# Editing an antibody against a glutamine amidotransferase domain

The target was a CobB/CobQ-like glutamine amidotransferase domain-containing protein from an Actinomycetes bacterium: MIKLFSFEPYYFNNNGDQGNLEVVEFLLTEQGIRFKESVTIEDADFVLIGDASKAVMEEYSKQLGKLHKPIAARYKQGLPTLLVGSAYEFFAETLGLQYRQQTRESKFVTTQDGYFGYRNSDKTLPACFVKDAFVATSLFGPVLIKNPELLERIITGLSGKLNLPKTVIELIETIRSQNG

The starting binder was an antibody Fv: VH: DVQLQESGPSLVKPSQTLSLTCSVTGDSVTNDRWSWIRKFPGNRLEYMGYVKSNGGAFYNPSLKSRISITRDTSKNQYYLDLNSVTTEDTATYYCANHAGSYWGQGTLVTVSA VL: DIVLTQSPATLSVTPGNSVSLSCRASQSLIFGVHWYQQKSHESPRLLIKAVAILNSGIPSRFSGSGSGTDFTLSINSVETEDFGMYFCQQPFFPPLTFGGGTKLEIK

Folding the sequences together gives this model.
């Protein structure tokens, strides 16, 4: 039974980031793997914290602050995690990253490692920061849908193997050829 | 075998709350995500929201101020409450699991003075 | 919200012939759409998942294809039981949305 956690999914969904969870759940279902939603981050196999407005980040800053320790532990072990946008920025120091303000980038990019997405950020953080199945990104969601390699990291970290139906594999290959 | 059955009033007056129940048999309501979908006259379908396995809910933003989806694990049921209804809320209401593989038969709710 | 536009609104066909139903999305849907059938006085029935994955128990005469913004449901050798409404749905970009439907009717 795989346990999924999403922090305040109604508010931390600025760019449809909950779509990342929908895809993960769909793929688990197609593999015949049961899942349940976790109440706490400590009990979760997969953690999603999406992008939120400045006002929402301020409102939830105390609650997010309680997550520094479990996020640090997940990063150290490379456990399945997705931090998007403002969540990435909030936890950046916990991940050992320093950053400064910069002129806002608002455009589609392909990173040096080949990750594709729409970057909307005024911070100097890397567009994607990845350790095994731990992913933090300024690329707007659903980033996993656009980047099959990141999706594969997360699913493999959850199930220990990736057994996708043939038609899903063909769909992913079509996506890669279109983005190439 | 999973079965879903809607129940509740067929007629609701404007400004009242529309309340429906979905009874689930063949699986525990804690083992899936459970949705409400409605079909308006003219065959337009609208996804209203769902309740998660942990009891949390996700709502269509167009309904956020008026909608509540909850569950009762001891009765193996989940519920729709839609506040402040108008005649535009007249529709056939379906319960379904989130993946769309199991559906109730649907219940027509008319909102009329 | 992602708008799904289905065409044609009505499709008349003689049983035994093949048909294709169109669903166009307002933005690219990388994992595509689901397809549902709804016959008169029945609940929706999931046919196809994520463009082309046939749902359990669905006859092989149903198939799906497409990518980007354009998706197609094909019915090879339509049977009398296939008449009814067909809806596409995008299941991956909340809020989830449905197309307006195509009515498949006997010619």
């Amino acid at each position: 039974m795989i346990k999924l956690f999403s922090f305040e999914p109604y508010y931390f969904n600025n760019n449809g980031d909950q779509g990342n969870l929908e895809v993960v759940e769909f793929l688990l279902t197609e593999q015949g793997i049961r899942f349940k939603e976790s109440v706490t981050i400590e009990d979760a196999d997969f953690v999603l914290i999406g992008d939120a407005s400045k006002a929402v980040m301020e409102e939830y800053s105390k609650q997010l602050g309680k997550l520094h320790k479990p996020i640090a532990a997940r990063y150290k072990q490379g456990l399945p995690t997705l931090l998007v946008g403002s969540a990435y920025e909030f936890f950046a120091e916990t991940l050992g990253l320093q950053y400064r303000q910069q002129t806002r980038e608002s455009k589609f990019v392909t990173t040096q490692d080949g990750y594709f997405g729409y970057r909307n950020s005024d911070k100097t953080l890397p567009a994607c920061f990845v350790k095994d199945a731990f992913v933090a990104t300024s690329l707007f969601g659903p980033v996993l849908i656009k980047n099959p390699e990141l999706l594969e990291r997360i699913i493999t970290g959850l199930s220990g193997k990736l057994n996708l139906p043939k038609t899903v594999i063909e769909l992913i290959e079509t996506i890669r050829s279109q983005n190439g | 075998d999973v079965q879903l059955q809607e129940s509740g009033p067929s007629l609701v007056k404007p400004s009242q709350t529309l309340s429906l129940t979905c009874s689930v048999t063949g699986d525990s309501v804690t083992n899936d995500r459970w949705s409400w979908i409605r079909k308006f006259p003219g065959n337009r379908l609208e996804y209203m929201g769902y309740v998660k396995s942990n009891g949390g809910a996700f709502y269509n933003p167009s309904l956020k101020s008026r909608i509540s989806i909850t569950r009762d694990t001891s009765k193996n049921q989940y519920y729709l409450d839609l506040n402040s209804v108008t005649t535009e809320d007249t529709a056939t209401y379906y319960c379904a699991n989130h993946a769309g593989s199991y559906w109730g038969q649907g219940t027509l709710v008319t909102v009329s003075a | 919200d992602i708008v799904l536009t289905q065409s044609p609104a009505t499709l008349s066909v003689t049983p035994g012939n093949s048909v294709s139903l169109s669903c166009r999305a307002s933005q690219s849907l990388i994992f595509g759409v689901h397809w549902y059938q709804q016959k008169s006085h029945e609940s929706p029935r999931l046919l196809i998942k994520a463009v082309a994955i046939l749902n359990s128990g669905i006859p092989s005469r149903f198939s799906g294809s497409g990518s980007g913004t354009d998706f197609t449901l094909s019915i090879n050798s339509v049977e009398t039981e296939d008449f009814g409404m067909y809806f596409c749905q995008q299941p991956f970009f909340p809020p989830l949305t449905f197309g307006g439907g195509t009515k498949l009717e006997i010619k």

Antibody residues are marked HC (heavy chain) or LC (light chain) and numbered sequentially along each chain; unmarked residues belong to the target. All structures and binding outcomes here were computed predictions, and none was measured in an assay.

The site centred on a helix carrying E22, V23, E25, F26 and E30. The light chain covered a hydrophobic patch running from V23 and F26 to I145, L171 and I175 on nearby helices. The heavy chain met the acidic E22 and E25 and the strand from F35 to E37. The starting design served as the first lead.

## 1. HC H98Y and LC P91Q

This mutant was predicted to bind far worse than the current lead. HC H98, in CDR-H3, had hydrogen-bonded to E22, while LC P91, in CDR-L3, only grazed it. The mutant could not be placed reliably on the target. A longer tyrosine may have spoiled the hydrogen bond, but either edit could have been responsible.

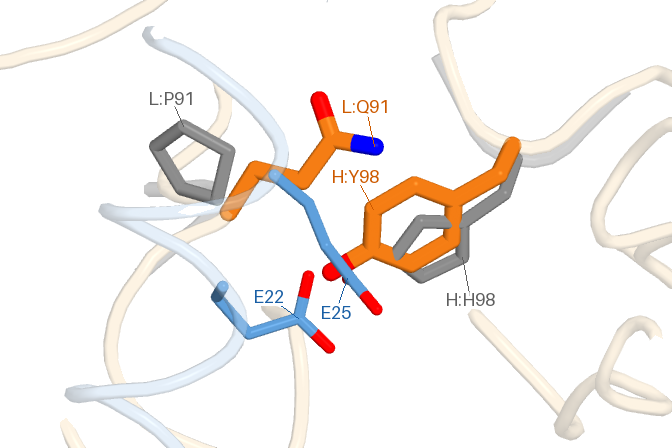
HC H98Y and LC P91Q overlaid on the earlier pose near E22 and E25, with old side chains gray, new ones orange and target residues blue. These views use one predicted model apiece and draw its polar contacts as dashes; some don't hold up in repeat predictions, and the text doesn't count them.

## 2. LC A50F

LC A50F was predicted to destabilize the complex severely. The small CDR-L2 alanine had rested against F26, and with phenylalanine there, no convincing binding mode emerged. Two aromatic rings can pair well, but this spot probably lacked room for a second.

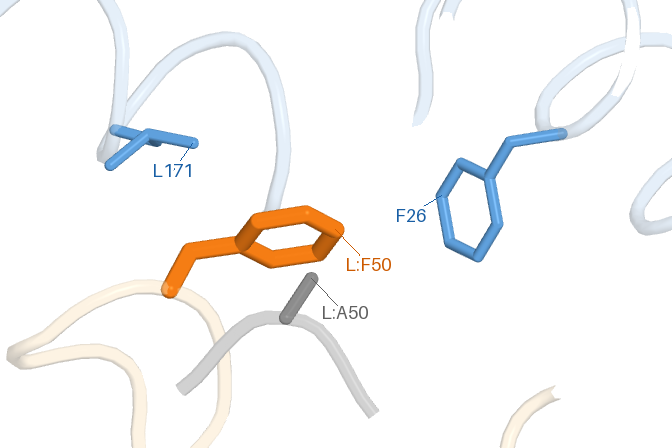
LC A50F with target F26 and L171.

## 3. HC N54E

Predicted binding was essentially unchanged by HC N54E. The CDR-H2 asparagine had lain against E37; glutamate kept that contact and reached V39, but put like charges close together. Elsewhere, HC D27 gained a salt bridge to R34 and LC P94 met Q18, while LC K49 left F26. Gains and losses may have cancelled, and the edit was not kept.

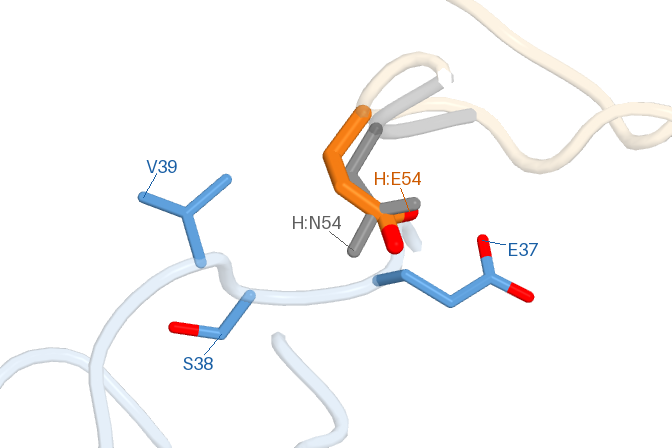
HC N54E beside target E37, S38 and V39.

## 4. HC R33F

With HC R33F, the antibody was predicted to bind much worse. This CDR-H1 arginine had formed salt bridges with E22 and E25 and leaned on F35. The mutant had no dependable pose, plausibly because a neutral ring left both carboxylates without their positive partner.

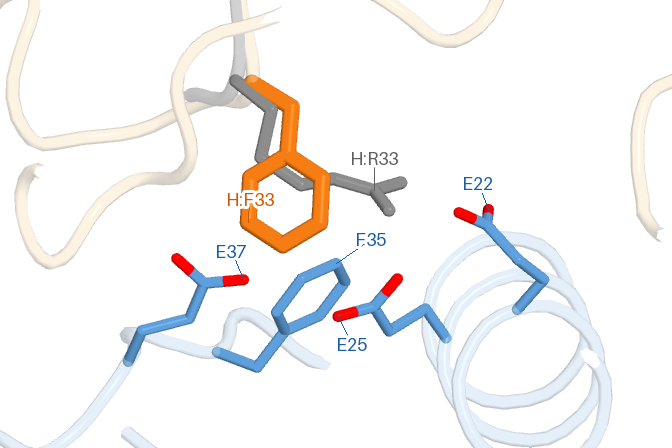
HC R33F overlaid on the earlier pose, with target E22, E25, F35 and E37.

## 5. LC A50L

Leucine at LC 50 was predicted to destabilize the complex greatly. Where alanine had touched F26, leucine left the binding mode uncertain. Since both an aliphatic and an aromatic replacement had now done this, size looked like the shared problem.

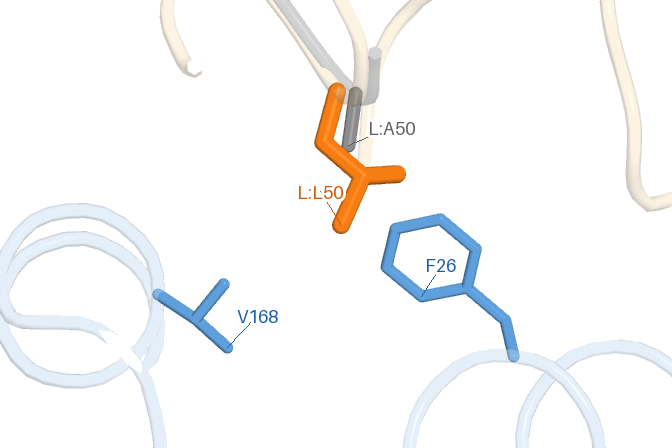
LC A50L with target F26 and V168.

## 6. HC T30Y and LC F92I

The pair was predicted to bind worse. HC 30, in CDR-H1, only brushed K36 as either residue. In CDR-L3, LC F92 had covered E22, V23 and F26, whereas isoleucine reached just G19. New contacts elsewhere (HC D27 with R34, HC F58 with P9, LC F31 with F26) evidently did not compensate. Losing the ring was the likelier cause, though the edits were not separated.

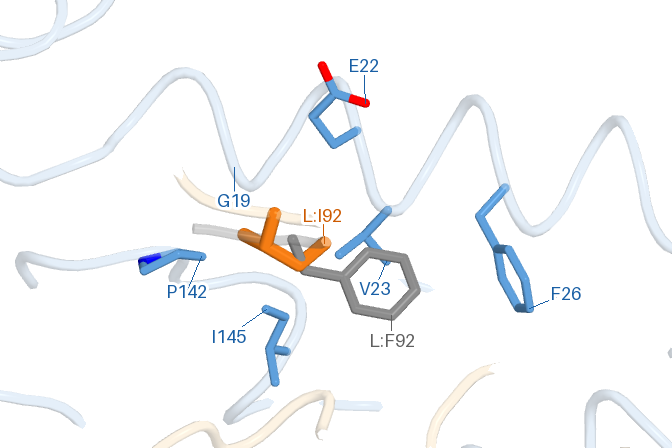
LC F92I among target G19, E22, V23 and F26.

## 7. HC K52R

HC K52R was predicted to stabilize the complex, and it became the current lead. The CDR-H2 lysine had touched E37 without forming a salt bridge. Arginine made that bridge and also lay against P9. The charge was the same, so the gain probably came from the longer reach and flat guanidinium group, which pairs well with a carboxylate.

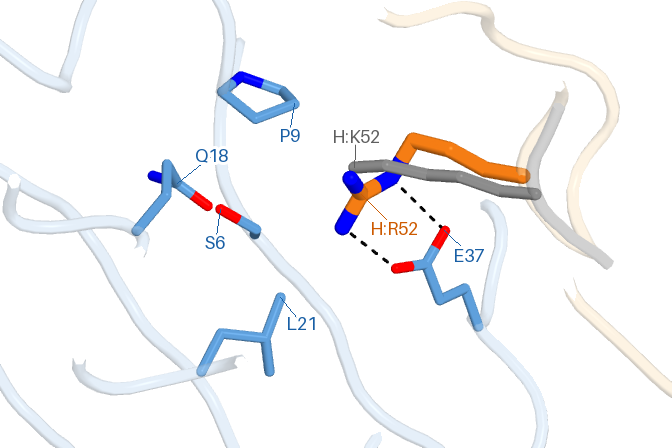
HC K52R with target S6, P9 and E37.

## 8. LC F92R

Predicted binding became far worse with LC F92R. The phenylalanine had spanned E22, V23 and F26, and without it no trustworthy complex formed. Although E22 offered an opposite charge, arginine was presumably a poor match for the nonpolar V23 and F26.

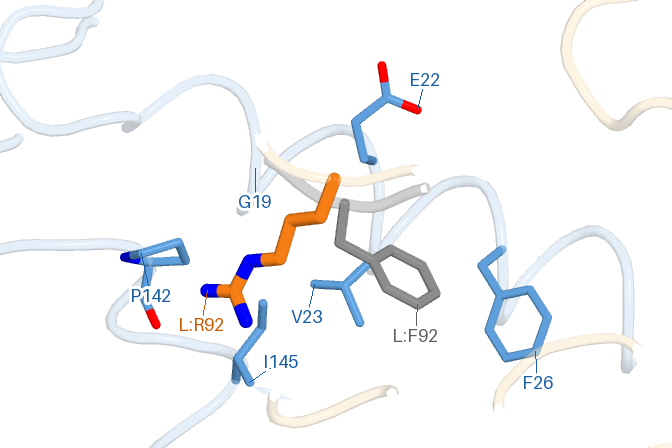
LC F92R overlaid on the earlier pose, with target E22, V23, F26 and I145.

## 9. LC F31L and LC P91K

This mutant was predicted to bind about as well as the current lead, and was not kept. In CDR-L1, leucine retained the contacts of LC F31 with V23, I145 and L171, but lost L151 and I175. Lysine at LC 91 only skimmed E22, as proline had. A smaller hydrophobic residue seemed adequate at LC 31, at least in this pairing.

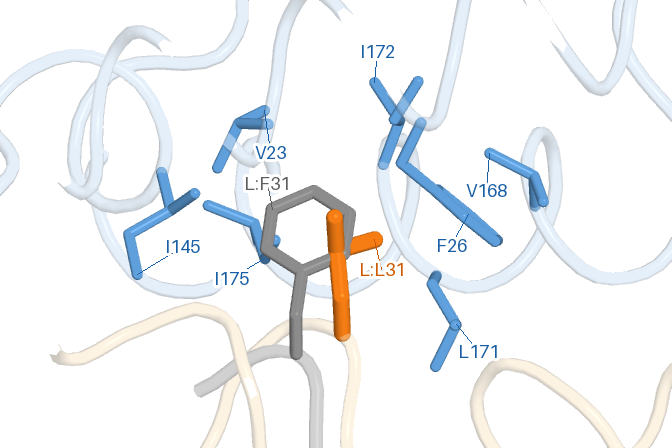
LC F31L among target V23, I145, L171 and I175.

## 10. LC P91H

On its own, LC P91H was predicted to destabilize the complex sharply. Proline had hardly reached E22, yet the histidine mutant had no reliable pose. The contacts did not explain this, particularly as lysine had been tolerated there alongside LC F31L.

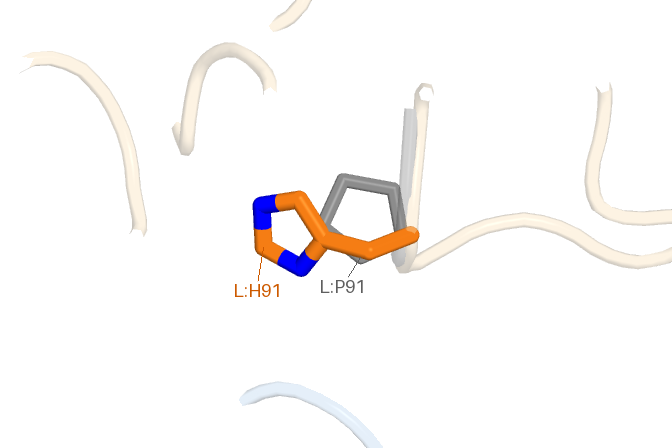
LC P91H overlaid on the earlier pose, with no target residue close enough to draw.

## 11. HC T30V and HC R52K

Together, these edits were predicted to bind worse than the current lead. Valine at HC 30 stayed at the fringe of K36, like threonine. Restoring lysine at HC 52 removed the E37 salt bridge and the P9 contact, and LC F31 also lost I175. This fitted the advantage arginine had shown alone, although a cost from valine could not be excluded.

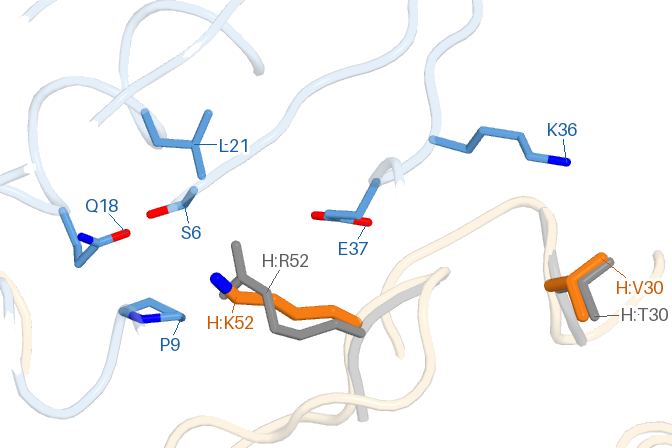
HC R52K and HC T30V with target P9, K36 and E37.

## 12. LC F92L

LC F92L was predicted to bind much worse. Leucine kept the position hydrophobic, but the fit over E22, V23 and F26 gave way to an uncertain pose. Taken with the isoleucine and arginine mutants, this suggested that the surface needed the broad, flat face of a ring.

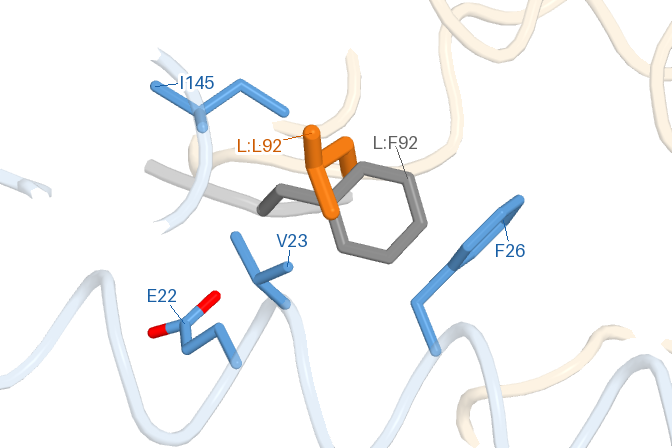
LC F92L with target E22, V23, F26 and I145.

## 13. HC N31K and HC Y59K

The two lysines were predicted to destabilize the complex. HC N31, in CDR-H1, had lightly touched R34, F35 and K36; lysine brought a positive charge close to R34. In CDR-H2, HC Y59 had grazed Y10, while its replacement found no consistent partner. LC F31 also lost L171. Repulsion from R34 was a plausible contributor, but neither edit was tried alone.

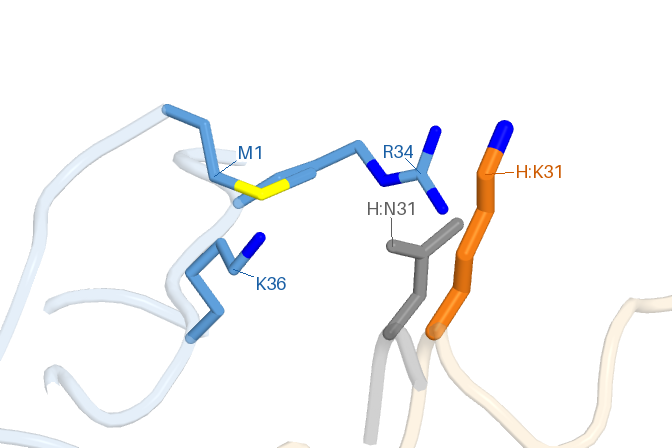
HC N31K near target R34 and K36.

## 14. LC K49E and LC I53Y

A large destabilization was predicted for this mutant. The framework residue LC K49 had lain along F26 and formed a salt bridge with E30, while LC I53, in CDR-L2, touched F26 and V168. No credible pose remained. Glutamate may have repelled E30, tyrosine may have crowded its neighbours, or both.

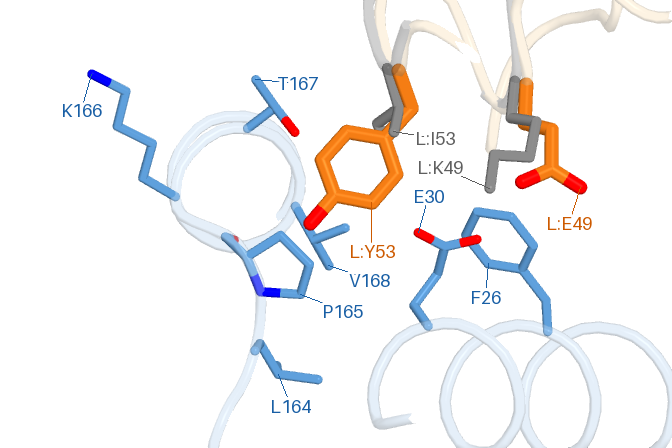
LC I53Y and LC K49E overlaid on the earlier pose, with target F26, E30 and V168.

## 15. LC F31L and LC K49H

This combination was predicted to bind far worse. LC F31 had filled the hydrophobic patch and LC K49 had paired with E30, but the mutant's placement was unresolved. Because LC F31L had been tolerated in mutant 9, suspicion fell on histidine, which is shorter than lysine and mostly neutral. The two losses could also have compounded each other.

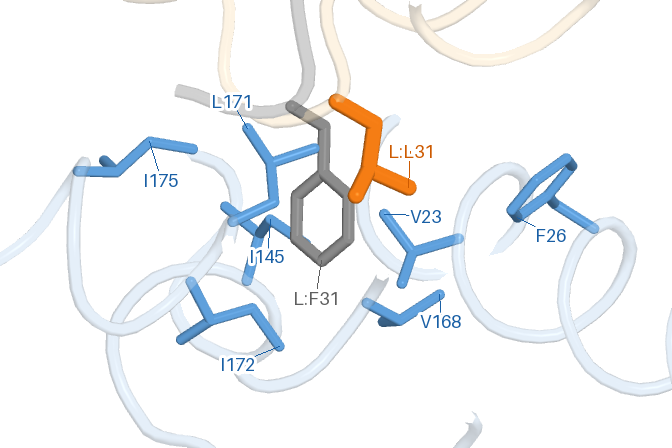
LC F31L with target V23, F26, I145, L171 and I175.

## 16. HC A57G and HC G100L

These edits were predicted to stabilize the complex greatly, and the mutant became the current lead. Neither original residue had held a lasting target contact. Afterwards, HC G57 in CDR-H2 just brushed Y10, and HC L100 in CDR-H3 still had no regular partner.

The main changes were in other CDR-H2 residues. HC F58 settled against P9 and HC Y59 against Y10. HC S53 traded a hydrogen bond to the backbone of E37 for one to its side chain, and HC N54 let go of E37. Glycine may have let the loop reseat, or leucine may have acted indirectly through CDR-H3; the credit could not be divided.

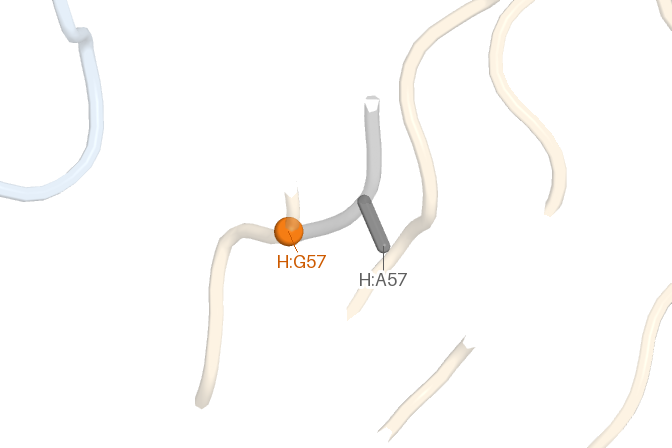
HC A57G, with no target residue close enough to draw.

## The final design

Mutant 16 was the best overall, carrying HC K52R, HC A57G and HC G100L. It had a confidently modelled interface and was predicted to bind far better than the start.

Its sequence was: VH: DVQLQESGPSLVKPSQTLSLTCSVTGDSVTNDRWSWIRKFPGNRLEYMGYVRSNGGGFYNPSLKSRISITRDTSKNQYYLDLNSVTTEDTATYYCANHALSYWGQGTLVTVSA VL: DIVLTQSPATLSVTPGNSVSLSCRASQSLIFGVHWYQQKSHESPRLLIKAVAILNSGIPSRFSGSGSGTDFTLSINSVETEDFGMYFCQQPFFPPLTFGGGTKLEIK

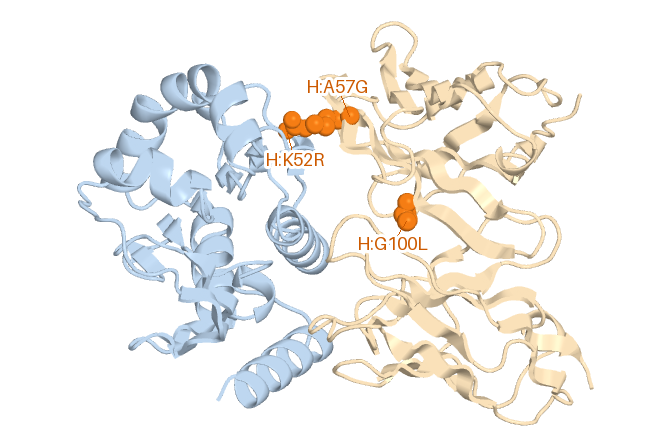
The final complex, with the target pale blue, the binder pale orange and side chains that differ from the start as orange spheres.

## What this target wants from a binder

On the acidic side, the predictions favored well-placed positive and polar side chains: HC R33 for E22 and E25, HC R52 for E37, LC K49 for E30, and HC H98 hydrogen-bonding to E22. Evidence was firmest for the two arginines, which were tested through single edits.

On the hydrophobic side, they favored phenylalanine at LC 92, a small residue at LC 50 against F26, and nonpolar side chains at LC 30, 31 and 53. The best model also set the aromatic HC F58 and HC Y59 against the P9–Y10 loop, with HC G57 and HC L100 present as a pair.

The predictions argued against bulk at LC 50, histidine at LC 91, and giving up HC R33 or the LC F92 ring. More tentatively, they disfavored losing the positive charge beside E30 or adding one beside R34.